# Mutations in a nanobody modelled against an Algimonas TetR regulator

An arginine stands out from a helix of the target, a TetR family transcriptional regulator from Algimonas, with hydrophobic residues beside it and an acidic helix nearby. The binder was a nanobody (VHH) modelled against this surface. All structures and outcomes described here were computed, and none was measured.

Target sequence: MGPKTTAKKGRPALFDPDRVIEQVADLFWDHGYDGVSVSDITAATGLSKSSLYNRFESKDALFALALRRYHIQTVQAGANWLALDDGTDPMEKLDQLLAGPANDVHGSGDARGCFLCNTSADGLGRSPDIDTLVEDGFALLEAGLITLLTRFSPTAPPSQIRDAARLVLTSYMGLRVRSRTRPARAEFDSVRTATVQAIRLILK

Starting nanobody: EVQLVESGGGLVQAGESLRLSCAASGSISDDKIMGWYRQPPGKQREGVAAISYLGHKHYAESVKGRFAISKANAKNTVYLQMNSLRPEDTAVYYCKVINIYGVYWGQGTQVTVSS

This is the structural model for those sequences.
């Protein structure tokens, strides 16, 4: 889908709603809900306030759509990757997951953390629909980890697998939260190595 | 487009129950989030309850323990069981759907709780 010519007459401008949601998601991921004004959105998307709200209704709706896009494109994809039996050693996949935060901060310079985690941290008193989206995201990642760790230790009790998956998820989320302060790679690596070793001991 | 039809509103006495339903039709995907909002007289619309496509449920603090959300996926229908109703629950109740196509609202159904 290439760029579209902007319409000039009184009819709505030609725009791709998926592209608009992508642009808005980048803003919310970087700055949070309260850190993004309607003016920021109009500047980033090139849409007038009236055009924006005619299609999407409100800033709240845009935030929900942005978070839902992140959920599909990042959280579901990550969970599917964790669950996929592609012949990779399950513990190597675990190590790759936990290496991601350091690689993002110290490779590409991306220290935005996790949009899902950032929303969770801001979210006291948030609308129920945003809360379900956040909970669904964590549940998908946990389910992917359960599938992965079951492949590593197929005879382990289900409760041990679940507890190990929760430990990994919490450690991963912690690394993503800390990413926003750009810790040294060694600090990331310390947690990654310790977590992998702990899981090997728990599920031997 | 998604169309939402609410039903089940009405006038009840404090302490009684009502069950709202909202049937969704049109361009619906399986990964939708369905929920209920309400607008009390003279106040802003506020979230009440939501249920995700994975079945996770969340409630506003003011209704926890009294209201229960559920869904029937085969019918694309969401329900709100409202127990122990109070005068402050008086509002127009709106169904909301979030899916891959956008955010959609029903027309609303009035719930009035007399003391």
């Amino acid at each position: 889908m290439g760029p579209k010519t902007t319409a000039k007459k009184g009819r709505p401008a030609l725009f791709d709603p998926d592209r608009v949601i992508e642009q808005v998601a980048d803003l919310f991921w970087d700055h949070g809900y309260d850190g993004v004004s309607v003016s920021d959105i109009t500047a980033a998307t090139g849409l007038s306030k009236s055009s924006l709200y005619n299609r999407f209704e409100s800033k709240d709706a845009l935030f929900a759509l942005a978070l839902r896009r992140y959920h599909i494109q990042t959280v579901q994809a990550g969970a599917n990757w964790l669950a996929l039996d592609d012949g990779t050693d399950p513990m190597e996949k675990l190590d790759q997951l936990l290496a991601g935060p350091a690689n993002d901060v110290h490779g590409s310079g991306d220290a935005r953390g996790c949009f899902l985690c950032n929303t969770s941290a801001d979210g006291l008193g948030r609308s129920p629909d945003i809360d379900t989206l956040v909970e669904d995201g964590f549940a998908l990642l946990e389910a992917g980890l359960i599938t992965l760790l079951t492949r590593f230790s197929p005879t382990a009790p289900p409760s041990q697998i679940r507890d190990a998956a929760r430990l990994v998820l919490t450690s991963y989320m912690g690394l993503r939260v800390r990413s926003r302060t750009r810790p040294a790679r060694a600090e990331f690596d310390s947690v990654r190595t310790a977590t992998v070793q702990a899981i090997r001991l728990i599920l031997k | 487009e998604v169309q939402l039809v609410e039903s089940g509103g009405g006038l009840v006495q404090a302490g009684e129950s009502l069950r709202l339903s909202c049937a969704a039709s049109g361009s619906i995907s399986d990964d939708k989030i369905m929920g209920w909002y309400r607008q009390p007289p003279g106040k802003q619309r506020e979230g009440v309850a939501a249920i995700s496509y994975l079945g996770h449920k969340h409630y506003a603090e003011s209704v926890k323990g009294r209201f229960a959300i559920s869904k029937a996926n085969a019918k694309n229908t969401v329900y709100l069981q409202m127990n122990s109703l109070r005068p402050e629950d008086t509002a127009v109740y709106y169904c909301k759907v979030i899916n891959i196509y956008g955010v959609y609202w029903g027309q609303g159904t009035q719930v009035t709780v007399s003391s």

Numbering runs sequentially along each chain, without an antibody scheme. Initially, CDR1 met that arginine, target R68, while CDR2 lay along the acidic stretch from P128 to L140 and CDR3 reached target A61, L65 and D129. Each mutant was made from, and compared with, the best design so far, called the working design.

## CDR3 and the surface around target R55 and L65

The first mutant combined I100G and V103I. Binder I100 had grazed target R68 and I72, and V103 had rested against A61 and L65. Predicted affinity fell. I103 kept the valine's partners, but G100 no longer reached I72, and binder D31 lost its backbone hydrogen bond to R68. Glycine may have loosened the loop, though the mutations were not separated.

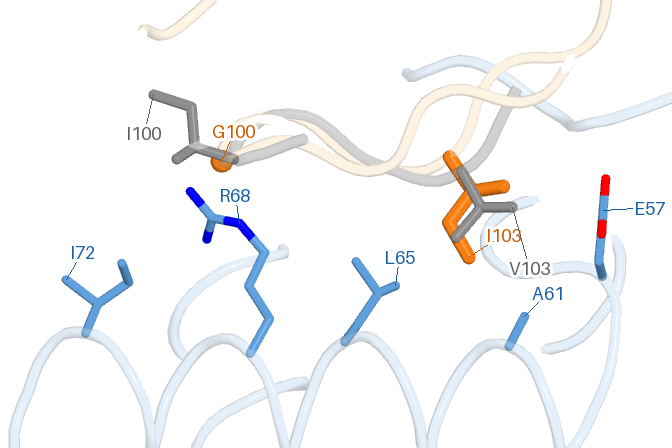
V103I and I100G near target A61, L65, R68 and I72, with old side chains in gray, new ones in orange and target residues in blue. Here and below, any dashes link polar atoms that lie close in one sampled model; some don't hold up in repeat predictions, and the text doesn't count them.

I100G was next paired with Y101L, replacing a tyrosine that only brushed target R55. The prediction was essentially unchanged. L101 lay against target D18 and I21, and backbone hydrogen bonds formed from L101 to R55 and from G100 to R68. These gains may have offset losses elsewhere, again including the backbone bond from binder D31.

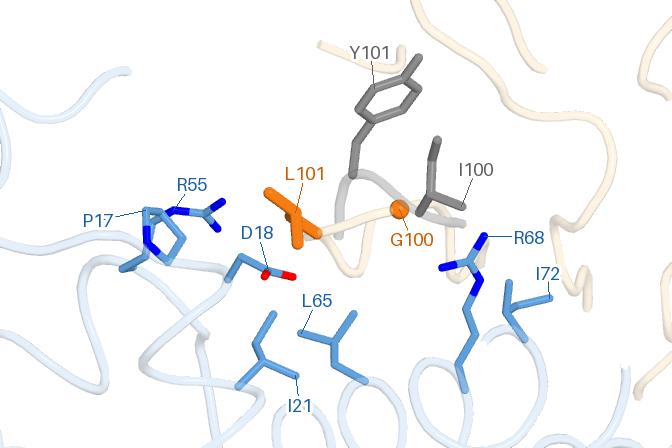
Y101L and I100G with target D18, I21, R55 and R68.

G102E was combined with V103I, where the glycine had lightly touched target L65 and the valine had met A61 and L65. This mutant came out ahead in the prediction and became the working design. E102 formed a salt bridge with target R55, and binder S29 gained a hydrogen bond to R68. Since I103 had the same partners as before, the new charge pair was the likelier cause.

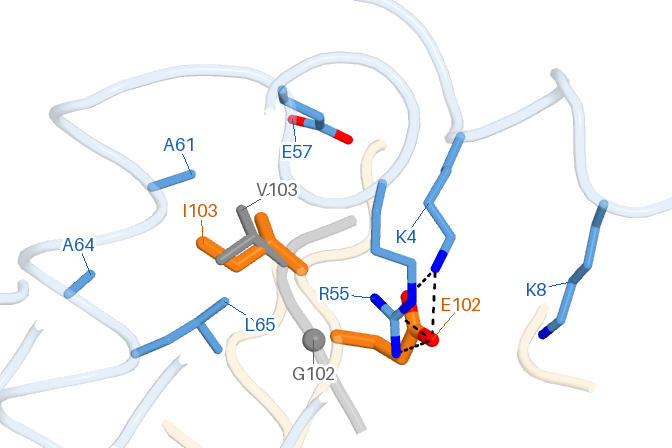
V103I and G102E with target R55, A61 and L65.

## CDR2 and the neighbouring loops

L54Y and H56Y changed a leucine lying against target D136 and L140 and a histidine that touched E135 and hydrogen-bonded to D136. The modelled interface deteriorated sharply, and the nanobody could no longer be placed reliably. Two tyrosines may have been too bulky for this turn of CDR2.

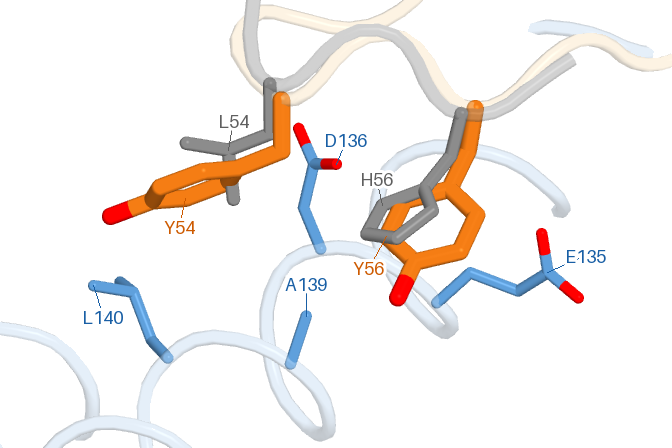
L54Y and H56Y with target E135, D136 and L140.

N99H was tested with the reversion I103V. The backbone of binder N99 had hydrogen-bonded to target R68, and I103 had contacted A61 and L65. The pair was expected to reduce affinity. H99 only skimmed L65 and R68, and binder S29 also lost its bond to R68. A weaker hold on the arginine was a plausible cause, as V103 retained its partners.

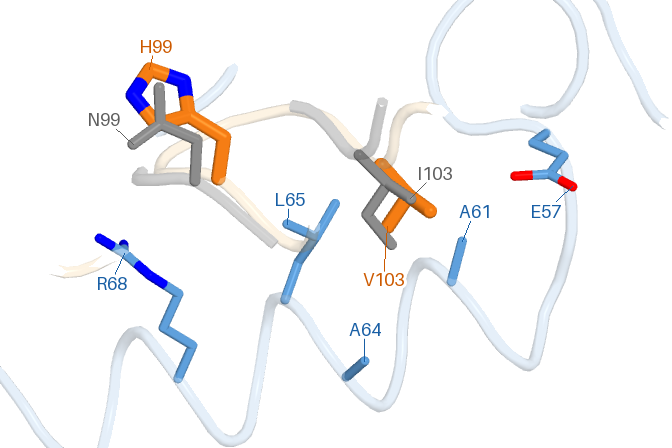
I103V and N99H with target A61, L65 and R68.

The next mutant carried A50L and Y101M. Binder A50 had sat against target P128 and D129, while Y101 had touched D18 and bonded through its backbone to R55. It came out far behind in the prediction, without a dependable binding mode. Leucine may not have fitted the alanine's space, although the methionine could also have contributed.

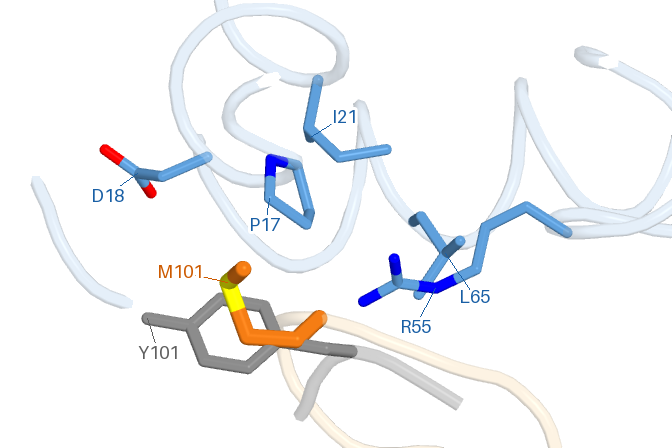
Y101M with target D18, I21 and R55.

D31I and Y53K replaced an aspartate that held target R68 by a salt bridge and a backbone hydrogen bond, and a tyrosine that hydrogen-bonded to H71 and Q76. Predicted affinity fell steeply, and no credible complex emerged. Isoleucine cannot pair with arginine's charge, and lysine would add positive charge nearby, so either could have been responsible.

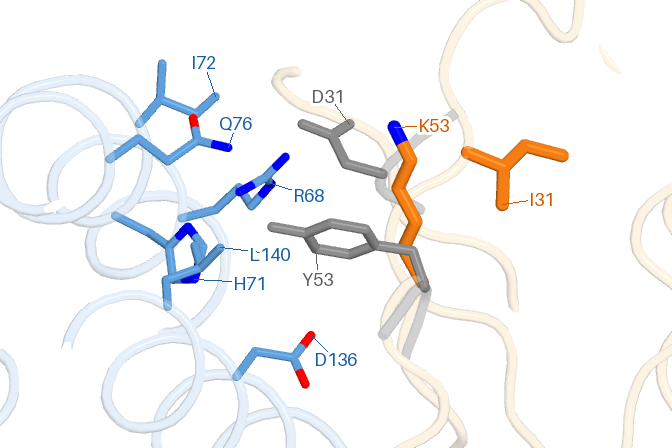
Y53K and D31I with target R68, H71 and Q76.

A50L was then combined with I103V, altering the contacts with target P128 and D129 and with A61 and L65, respectively. The modelled interface deteriorated severely, leaving the nanobody's position uncertain. Valine at 103 had allowed a defined complex in earlier designs, so crowding by L50 was the more probable explanation.

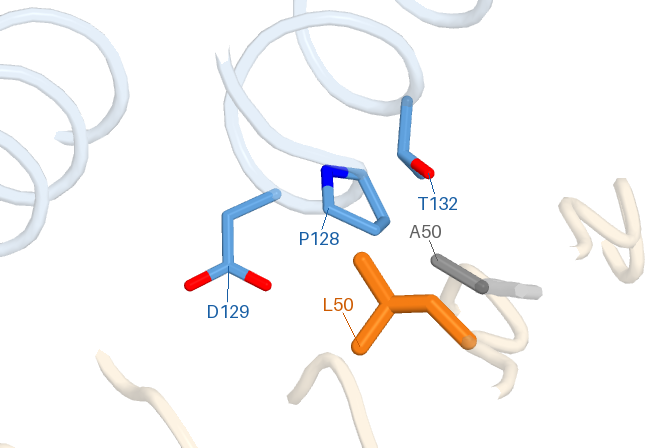
A50L with target P128, D129 and T132.

## The acidic helix and the surroundings of target R68

H58K was paired with Y101L. Binder H58 had lain against target P128, D131 and T132 and hydrogen-bonded to E135, while Y101 had met D18 and R55. Predicted affinity held about level, and neither mutation was kept. K58 formed a salt bridge with E135, and L101 preserved the tyrosine's contacts. Exchanging an existing polar bond for an exposed charge pair may have offered little.

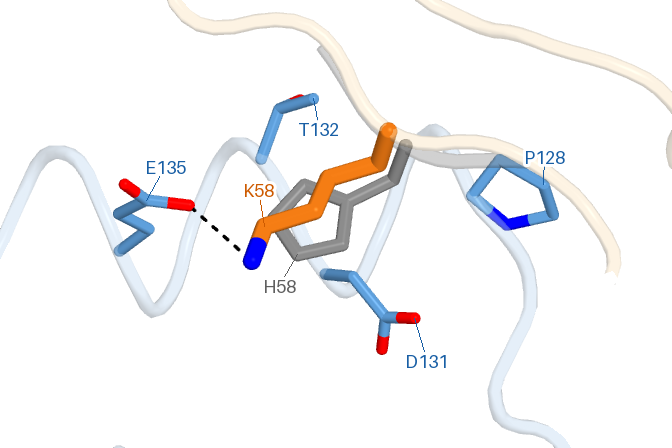
H58K with target P128, D131, T132 and E135.

H58K, at that same site, was next joined by S29R, which replaced a serine hydrogen-bonded to target R68. The combination was expected to enhance affinity and became the working design. K58 again paired with E135, while binder Y53, I100 and Y101 gained contacts with target H71, R68 and R69, respectively. R29 itself sat near the like charge of R68, so its own contacts did not explain the gain. The loops may have settled differently.

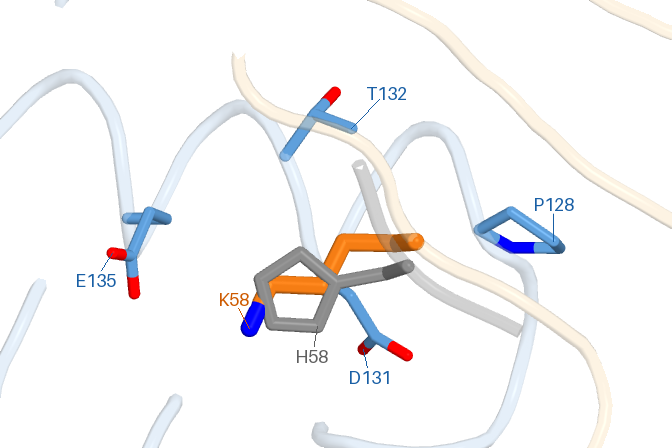
H58K with target E135 and its neighbours P128, D131 and T132.

Y59A and K96S removed a tyrosine that grazed target P128 and a lysine that formed a salt bridge with D129. The modelled interface improved, and both mutations were carried forward. S96 had no lasting target contact, and A59 remained marginal. However, binder R45 now met target E57, A50 regained contact with D129, and I98 reached L65. Smaller side chains may have allowed a better fit, and the K96 salt bridge appeared dispensable.

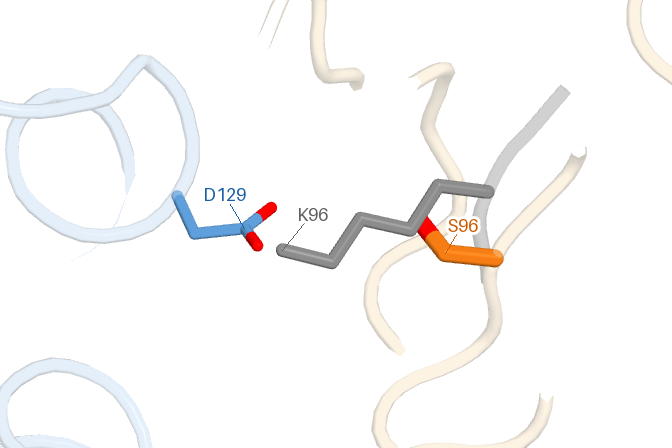
K96S with target D129.

D31N and Y53W followed. By then binder D31 bonded to target Q76 as well as R68, and Y53 lay against H71 while hydrogen-bonding to it and to Q76. The pair was expected to hurt substantially. N31 kept hydrogen bonds to R68 but could not form the salt bridge, and W53 only brushed Q76 and L140. Losing both the charge and the tyrosine hydroxyl probably undid this polar network.

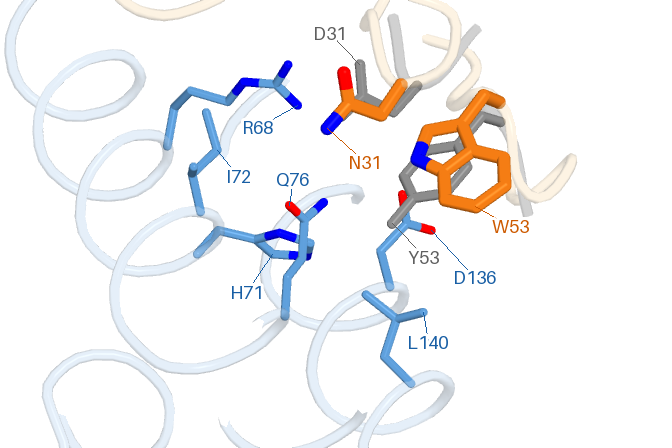
D31N and Y53W with target R68, H71 and Q76.

K58Q and I98Y changed the lysine paired with target E135 and an isoleucine lying among L65, R68 and D129. This mutant came out behind in the prediction. Q58 made only a hydrogen bond to E135. Y98 added contact with A64 and a hydrogen bond to D129, while binder Y101 lost target I72. The lost charge or the larger ring may have outweighed these additions.

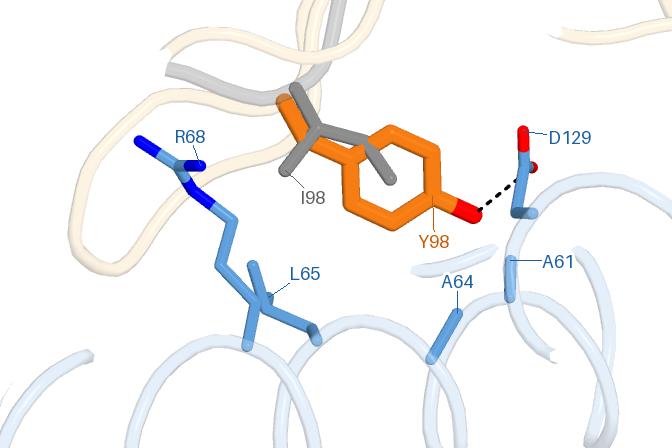
I98Y with target A64, L65, R68 and D129.

L54M was combined with K58D, where the leucine had contacted target D136 and L140 and the lysine had spanned P128, D131, T132 and E135. Predicted affinity fell markedly. M54 kept the leucine's partners and added A139, whereas D58 lost T132 and E135 and approached the negative D131. Repulsion from the acidic helix was the likely cause.

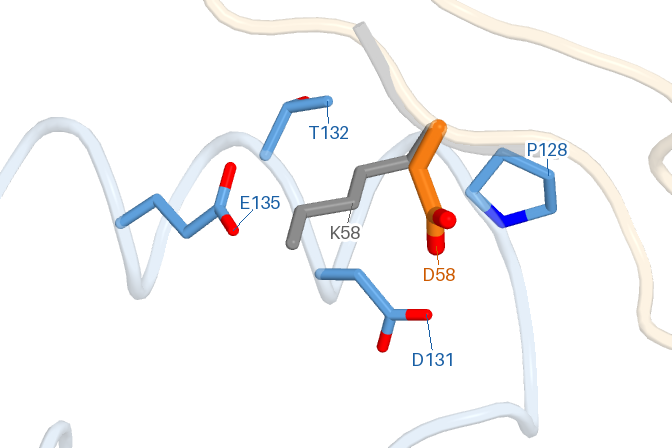
K58D with target P128, D131, T132 and E135.

## CDR2 beside target P128 and D136, and the outer positions

D31L and A50G replaced the aspartate bonded to target R68 and Q76 and the alanine set against P128 and D129. The result ranked far behind in the prediction, with no trustworthy placement. Leucine removed the charge, as had the other mutations at 31, while glycine may have left a gap. Their shares could not be distinguished.

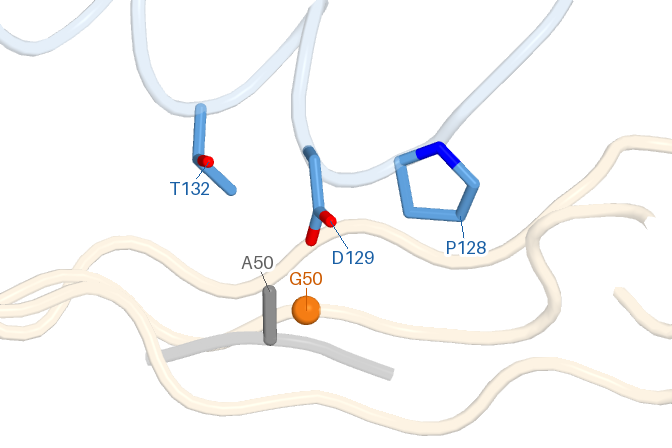
A50G with target P128, D129 and T132.

S52D and A59V changed a serine hydrogen-bonded to target D136 and an alanine at the fringe of P128. Together they were expected to reduce affinity greatly. D52 pressed against T132 and D136, probably replacing a favorable bond with repulsion between carboxylates. V59 remained peripheral.

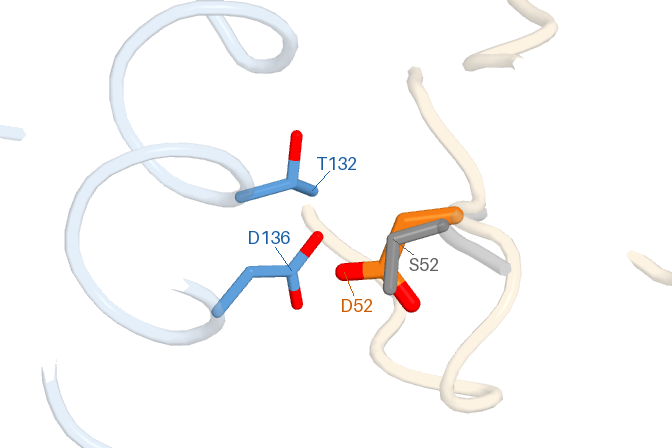
S52D with target T132 and D136.

A59I, at the same fringe, was tested with Y104L, whose tyrosine had no persistent target contact. The prediction hardly moved, and the working design was retained. I59 still only grazed target P128, and L104 stayed clear of the target. This tolerance of a branched residue at 59 further implicated S52D in the preceding result.

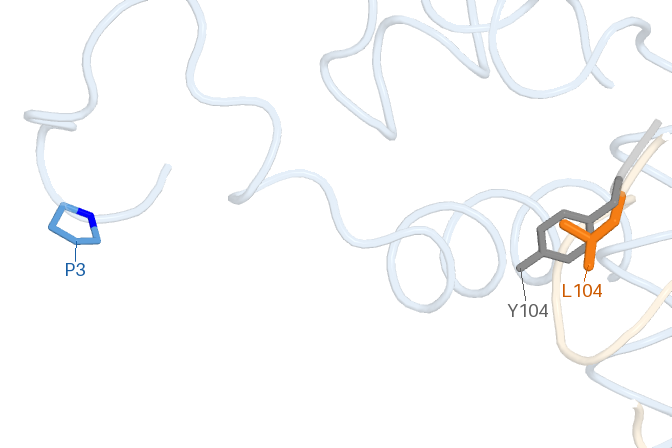
Y104L with target P3.

R29F and S52V replaced the arginine near target R68 and the serine bonded to D136. The modelled interface deteriorated drastically, and no well-defined complex was obtained. Valine lacks the hydroxyl that bonded to D136, a loss shared with S52D, although a contribution from F29 could not be excluded.

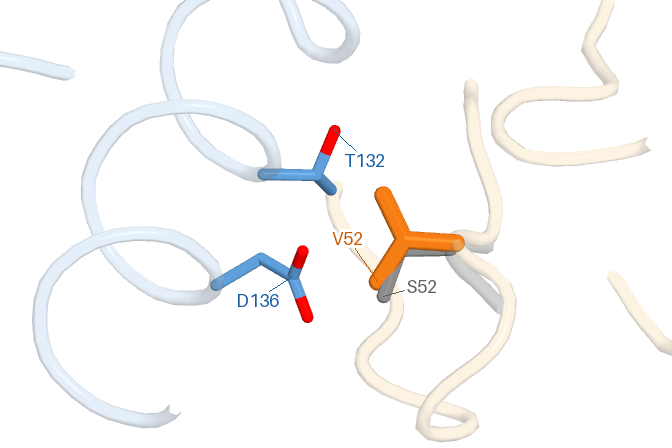
S52V with target T132 and D136.

## The overall interface

The best design carried S29R, H58K, Y59A, K96S, G102E and V103I. It came out far ahead of the starting nanobody in the prediction, with a confidently modelled interface.

Final nanobody: EVQLVESGGGLVQAGESLRLSCAASGSIRDDKIMGWYRQPPGKQREGVAAISYLGHKKAAESVKGRFAISKANAKNTVYLQMNSLRPEDTAVYYCSVINIYEIYWGQGTQVTVSS

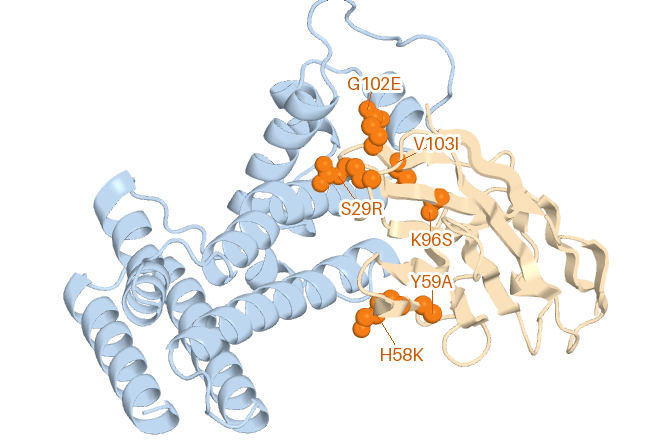
The whole final complex, with the target in pale blue, the binder in pale orange and side chains that differ from the start as orange spheres.

Because mutations came in pairs, preferences at single positions remained inferences. The predictions favored charges matched to each part of the target: binder D31 against R68, E102 against R55, and K58 against E135, with framework R45 pairing with E57. They also favored a small hydroxyl at binder 52 for target D136, tyrosine at 53 for H71 and Q76, and alanine at 50 against P128 and D129. Aliphatic residues at binder 98 and 103 covered target L65, and L54 met L140. Binder positions 59 and 104 appeared tolerant, and 96 did not need a charge.

The predictions argued against acidic residues at binder 52 or 58, a larger residue at 50, tyrosines at both 54 and 56, and loss of the negative charge at 31.